The target is a DUF2934 domain-containing protein from Chromatiaceae. The site was largely helical, taking in a long helix, the loop and helix that follow it, and a stretch near the C-terminus. The binder was a 118-residue nanobody, numbered sequentially rather than by an antibody scheme.

Target sequence: MTAETFTVTSPNAEERHSMIAVAAYFLAEQRGFLPGEAERDWELAEHQIECMLERLRQAGKPTEGLSATDIRNALRLLSD

Starting nanobody: EVQLQASGGGLVQPGGSLRLSCAASGIIFELVRMSWYRQAPGKQREVVATILGPSFTEYQDSVEGRFTISRDMAKNTVYLQMNSLKPEDTAVYFCNAVERARDWNSYWGQGTQVTVSS

Structure prediction before any mutation:
């Protein structure tokens, strides 16, 4: 029997940092690692990860166990 | 400046296992991506496994299920556990790290030879 009510856990600070770091790397990769953009990559990644997490929470989807592919996909959706 | 020291290579029989280690030292801010590459004789260097952050991993199709990349964040060390080794895994293995600081600069270690032969 599948339980409908379960606590949706938010990522802790280390998990969030890790997701942001991965996203920042992917953003830098997408732009070919142009010099002078590393801090902007990080700032955009912070925003994009927060948006991804909020979208998952609103949809009732897990915010844990995410893969690098999940992060890549989230970045593509938000850049559109 | 970051220096990488890879170790753990050797001669092993087909079906055997090896664990590679790559320790980073020097002035380290944050290593966001660490990877293992390999280069077999007469071939181009290719990425084998990548770890982003502490646990986001990606693998080359030919090694998925056999190789596992992991890292110790406190020691700034990345590992490659290689199981079910095949002769085609014979290569020099190199570690690579990409740091957040210094505009995503990347660093390479010296290679460690892995030879799979009976």
């Amino acid at each position: 029997m599948t339980a409908e009510t379960f606590t949706v856990t938010s990522p802790n600070a280390e998990e969030r940092h890790s997701m942001i770091a991965v996203a920042a790397y992917f953003l830098a990769e997408q732009r070919g690692f142009l010099p002078g953009e590393a801090e902007r990559d990080w700032e955009l990644a912070e925003h994009q990860i927060e948006c991804m997490l909020e979208r998952l929470r609103q949809a009732g989807k897990p915010t844990e166990g995410l893969s690098a592919t999940d992060i890549r996909n989230a970045l593509r959706l938000l850049s559109d | 400046e970051v220096q990488l020291q890879a170790s753990g290579g050797g001669l092993v029989q087909p079906g055997g296992s090896l664990r590679l280690s790559c320790a980073a030292s020097g002035i380290i801010f944050e290593l966001v991506r660490m990877s293992w590459y390999r280069q077999a004789p007469g071939k181009q260097r290719e990425v084998v496994a990548t770890i982003l952050g502490p646990s986001f991993t990606e693998y080359q199709d030919s090694v998925e299920g056999r190789f596992t990349i992991s890292r110790d964040m406190a020691k700034n060390t990345v590992y490659l556990q290689m199981n079910s080794l095949k002769p085609e895994d014979t290569a020099v293995y190199f570690c690579n790290a990409v740091e957040r600081a210094r505009d995503w600069n990347s660093y390479w270690g010296q290679g460690t030879q892995v030879t799979v032969s009976s």

All structures were predicted, and every verdict on binding was computed from their interfaces rather than measured. Each mutant was made from and compared with the template, the best design up to that point. Mutated positions always belong to the nanobody.

## Mutant 1: V98->F

V98, in CDR3, rested against target Y25. With V98->F, predicted affinity was essentially unchanged, and the template stayed. The ring kept Y25 and also reached target F33, so there seemed to be room for bulk but little reward for it.

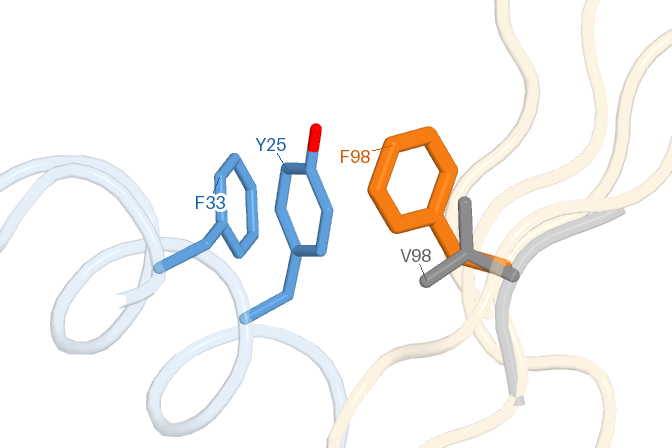
V98->F beside target Y25 and F33, with the old side chain gray, the new one orange and target residues blue. Each close-up shows one of several predicted models, with close polar atoms joined by dashes; some don't hold up in repeat predictions, and the text doesn't count them.

## Mutant 2: R100->E

R100->E reversed the charge of a CDR3 residue that lay against target W42. The mutant ranked lower and could not be placed reliably. Arginine can stack on a tryptophan ring, whereas a shorter, negative glutamate probably suited that surface poorly.

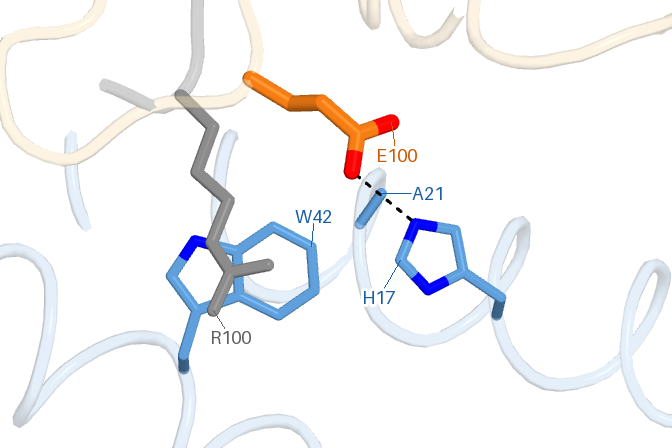
R100->E with target H17, A21 and W42.

## Mutant 3: F56->R

F56, in CDR2, contacted target V22, S67, A68 and I71. The calculation strongly disfavored F56->R. No dependable binding geometry emerged, plausibly because a charge had entered a mostly nonpolar patch.

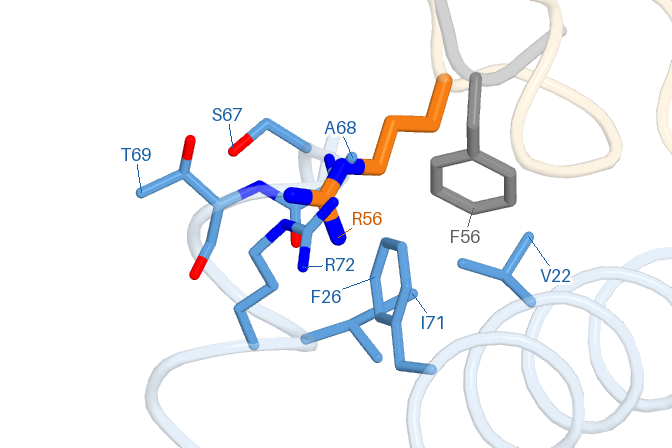
F56->R laid onto the template's pose, among target V22, F26, A68, I71 and R72.

## Mutant 4: L52->S

L52->S replaced a CDR2 leucine nestled against target V22, Y25 and F26. Predicted affinity fell sharply, and the nanobody's placement became uncertain. Serine was probably too small and polar to cover this hydrophobic face.

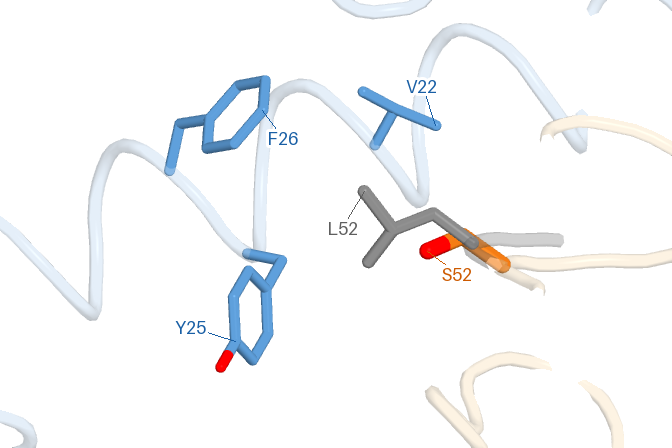
L52->S with target V22, Y25 and F26.

## Mutant 5: L52->K and V98->F

L52->K altered the contact with target V22, Y25 and F26, while V98->F altered another with Y25. The pair was computed to be highly unfavorable, with no trustworthy pose. Since V98->F alone had been neutral, the likely cause was lysine's charge against nonpolar side chains.

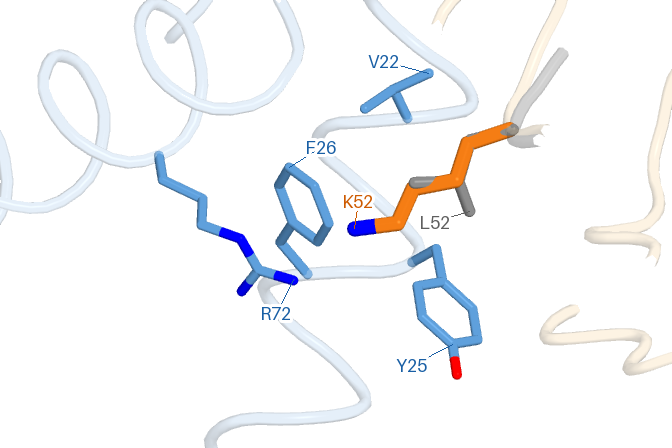
L52->K laid onto the template's pose, near target V22, Y25, F26 and R72.

## Mutant 6: P54->S and D103->N

P54, in CDR2, touched target S18, while D103, in CDR3, touched target P35 and hydrogen-bonded to the backbone of G36. With P54->S and D103->N, predicted affinity rose, and this mutant became the template.

S54 formed hydrogen bonds to S18, one through its backbone, which unlike proline's can donate. N103 kept the G36 bond, lost the P35 contact and removed a negative charge near an acidic part of the target. Either mutation could have supplied the gain.

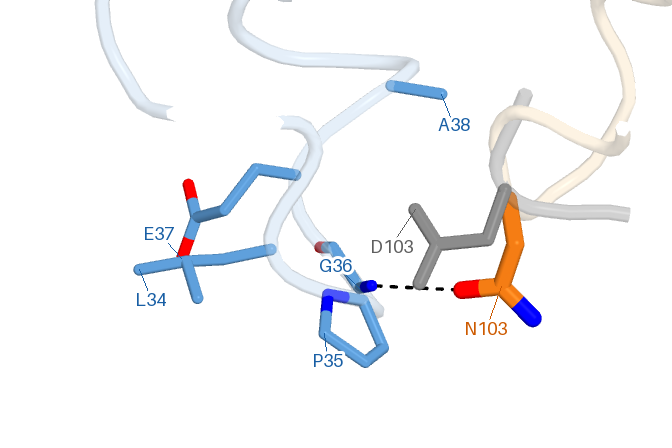
D103->N beside target L34, P35, G36, E37 and A38.

## Mutant 7: F56->I

In the new template, F56 spread across target S18, M19, V22, S67, A68 and I71. F56->I ranked higher and was carried forward.

Isoleucine touched only S67 and A68. Nanobody V32 gained target V22, and N103 moved its backbone partner from target G36 to F33, while nanobody E30 lost its packing on target H17 and R33 its hydrogen bond to target Y25. These contacts did not clearly explain the gain, though a compact hydrophobe may have seated more easily.

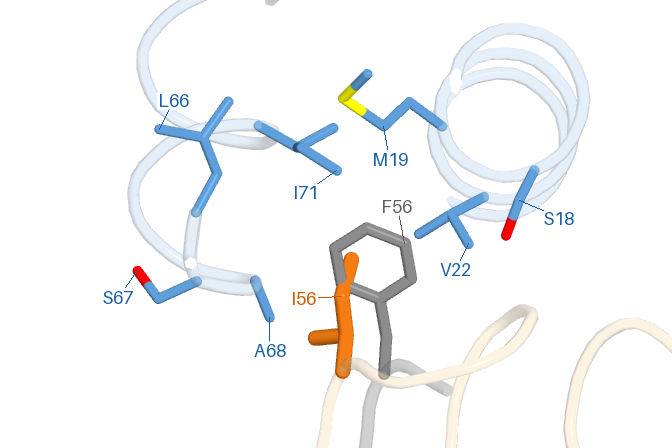
F56->I with target S18, M19, V22, S67, A68 and I71.

## Mutant 8: L52->G and R100->Q

L52->G removed the side chain facing target V22, Y25 and F26, and R100->Q changed the partner of target W42. This mutant ranked far lower and had no well-defined pose. Lost hydrophobic cover at 52 would fit the serine result, but the two effects could not be separated.

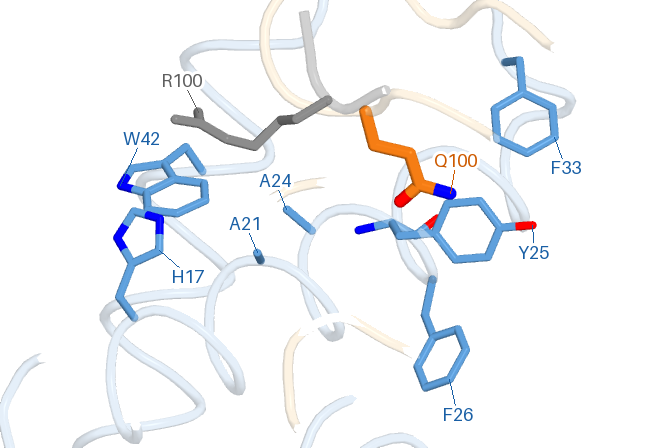
R100->Q laid onto the template's pose, with target residues including H17, A21, Y25 and W42.

## Mutant 9: N103->T

N103 hydrogen-bonded to the backbone of target F33 and leaned on P35. N103->T was computed to be unfavorable. Threonine only grazed target A38, probably lacking the reach to bond with the loop. Hydrogen bonds gained elsewhere, from nanobody R33 to target Y25 and nanobody W104 to target D41, did not compensate.

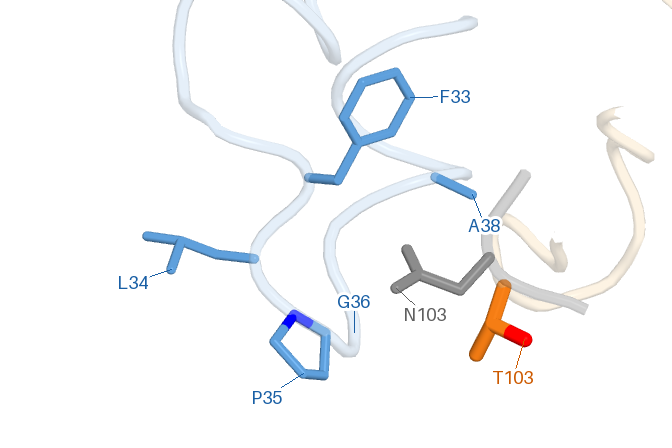
N103->T beside target F33, P35, G36 and A38.

## Mutant 10: L52->Y

L52->Y put an aromatic ring where leucine met target V22, Y25 and F26. The calculation favored it, making it the new template.

The pose shifted. Y52 lay against target A21, V22, Y25 and A68 and made a backbone hydrogen bond to S18. Nanobody S55 also bonded to S18, while nanobody V32 moved from target A21 and V22 to W42. The gain may have come from this reseating as much as from the ring itself.

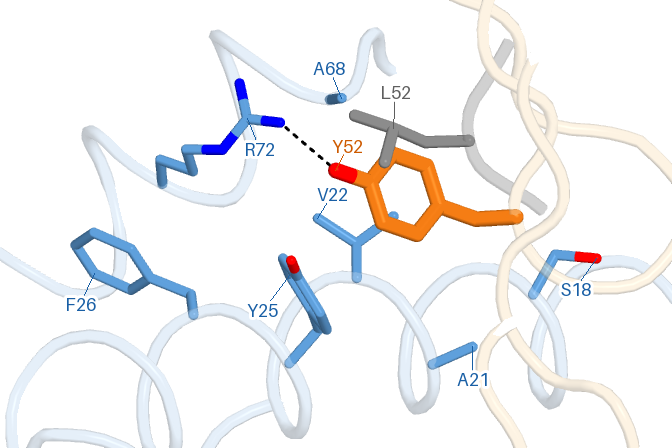
L52->Y with target S18, A21, V22, Y25, F26 and A68.

## Mutant 11: W104->S

W104, in CDR3, sat among target A24, A28, F33, A38 and D41 and hydrogen-bonded to D41. Predicted affinity fell with W104->S, so tryptophan stayed. Serine retained only F33, and nanobody N103 lost its bond to target G36. The indole had apparently both filled the hollow and steadied its neighbor.

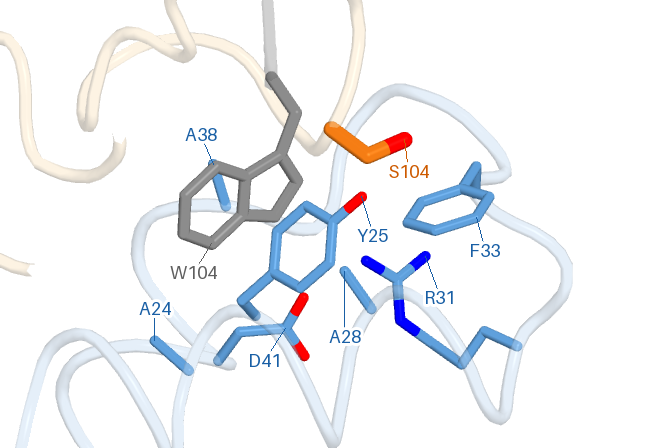
W104->S among target A24, A28, F33, A38 and D41.

## Mutant 12: Y52->D and R100->Y

Y52->D replaced the ring covering target A21, V22, Y25 and A68, and R100->Y replaced the arginine on target W42. Together they were strongly disfavored by the calculation, which found no convincing pose. A carboxylate on the nonpolar face was the natural suspect, though this pair alone could not establish that.

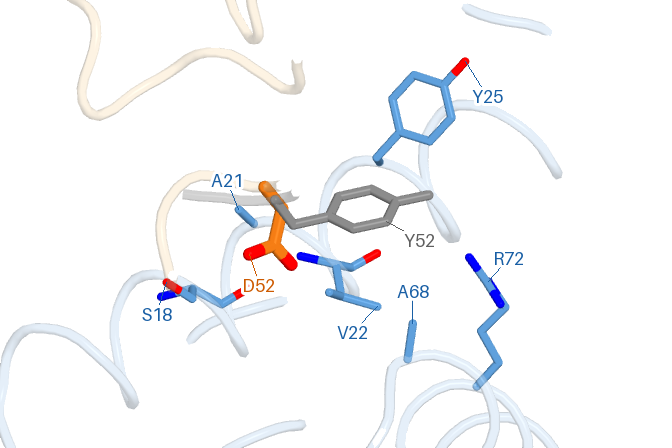
Y52->D laid onto the template's pose, near target S18, A21, V22, Y25 and A68.

## Mutant 13: R100->Y

R100->Y alone changed the residue facing target W42. It ranked about level with the template and was not kept. Tyrosine contacted W42 and A38, suggesting that a broad, flat group could serve without a positive charge. This also pointed to Y52->D as the cause of the previous loss.

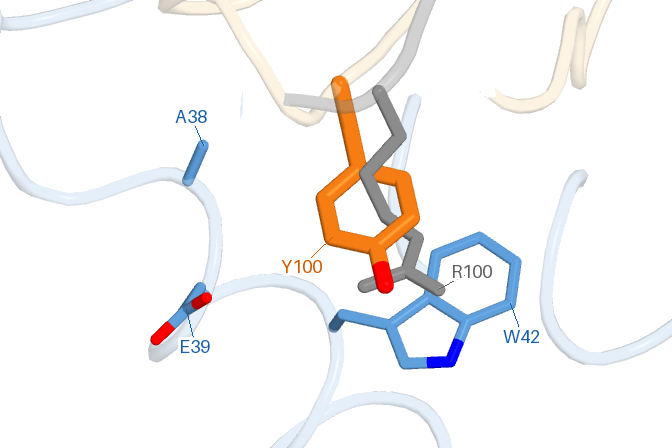
R100->Y with target A38, E39 and W42.

## Mutant 14: I56->K and R102->E

I56 now touched target S18, M19, V22 and A68, and R102, in CDR3, shared a backbone-to-backbone hydrogen bond with target A38. With I56->K and R102->E, predicted affinity dropped steeply.

The pose moved, neither new residue held a consistent contact, and Y52 lost its bond to S18. Lysine may have failed as arginine had at 56, and glutamate may have been repelled by the acidic residues around A38. Neither was tested alone.

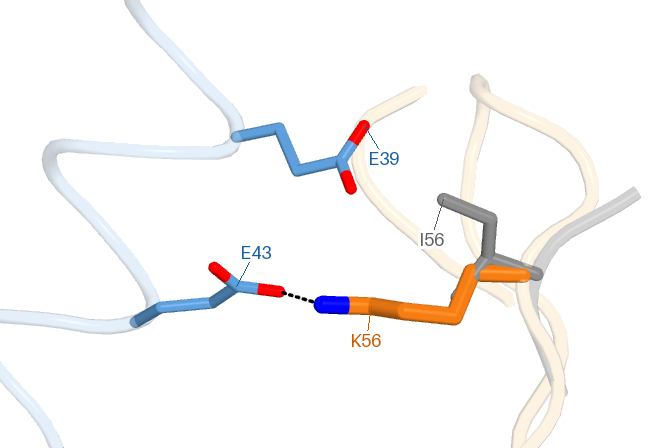
I56->K, with the earlier binder laid onto the new pose, and target E39 and E43.

## Mutant 15: S55->R

S55, in CDR2, made backbone and side-chain hydrogen bonds to target S18. S55->R was computed to be neutral, leaving the template in place. Arginine kept the backbone bond, reached target E15 and formed a salt bridge with E14, which perhaps only offset the lost hydroxyl bond.

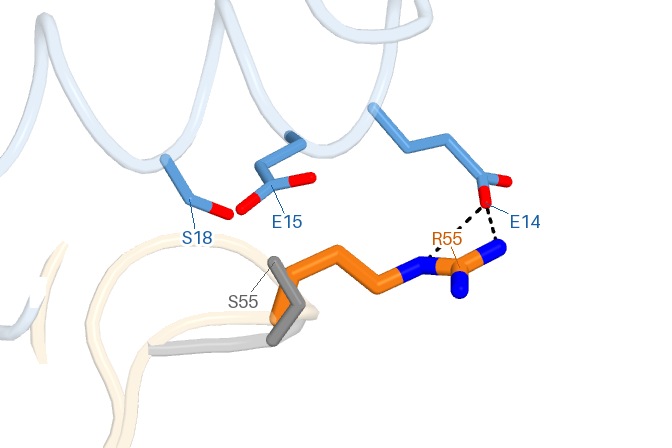
S55->R with target E14, E15 and S18.

## Mutant 16: Y52->F and S55->G

Y52->F took the hydroxyl off the ring lying on target A21, V22, Y25 and A68, while S55->G removed a side chain bonded to target S18. The mutant ranked much lower, and its pose was unresolved. Glycine may have loosened CDR2, or the tyrosine hydroxyl may have mattered in a way the contacts did not show.

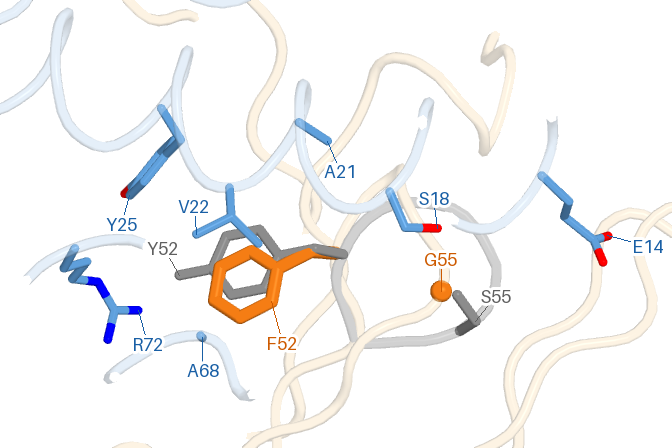
Y52->F and S55->G laid onto the template's pose, near target S18, A21, V22, Y25 and A68.

## Mutant 17: I56->F

I56->F restored the original residue where isoleucine met target S18, M19, V22 and A68. The reversion was computed to be very unfavorable. Phenylalanine lost A68 but added L66, S67 and I71, so wider contact again failed to mean better fit. The margin exceeded that in mutant 7, perhaps because the pose adopted with Y52 suited the ring less well.

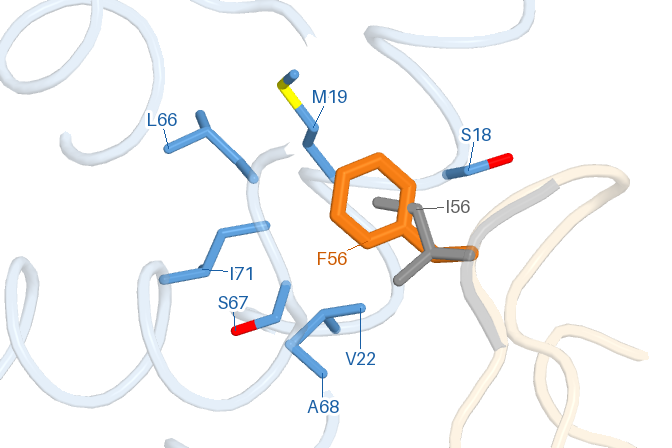
I56->F with target S18, M19, V22, L66, S67, A68 and I71.

## The final design

The best design was mutant 10, carrying L52->Y, P54->S, F56->I and D103->N. It ranked far above the starting nanobody, and its interface was predicted with confidence.

Final sequence: EVQLQASGGGLVQPGGSLRLSCAASGIIFELVRMSWYRQAPGKQREVVATIYGSSITEYQDSVEGRFTISRDMAKNTVYLQMNSLKPEDTAVYFCNAVERARNWNSYWGQGTQVTVSS

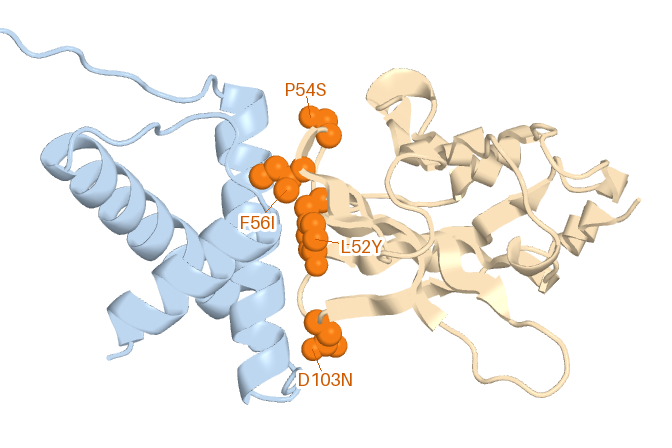
The final complex, with the target pale blue, the nanobody pale orange and side chains changed from the start as orange spheres.

## What the predictions favored

The predictions favored hydrophobic CDR2 residues over the target face around V22, with tyrosine at 52 and the compact isoleucine at 56. Serines at 54 and 55 hydrogen-bonded to target S18, although 55 also accepted arginine.

In CDR3, the preferred residues were tryptophan at 104 for the hollow by target F33 and D41, asparagine at 103 for the loop backbone, and arginine or tyrosine at 100 against target W42. Position 98 tolerated valine or phenylalanine. Nanobody E30 bonded to target H17 and E58 paired with target R72, but neither was varied.

The calculations argued against small or charged residues at 52, positive charge or phenylalanine at 56, glutamate at 100, threonine at 103 and serine at 104. The combination of Y52->F and S55->G was also disfavored, and added contacts alone did not reliably raise predicted affinity.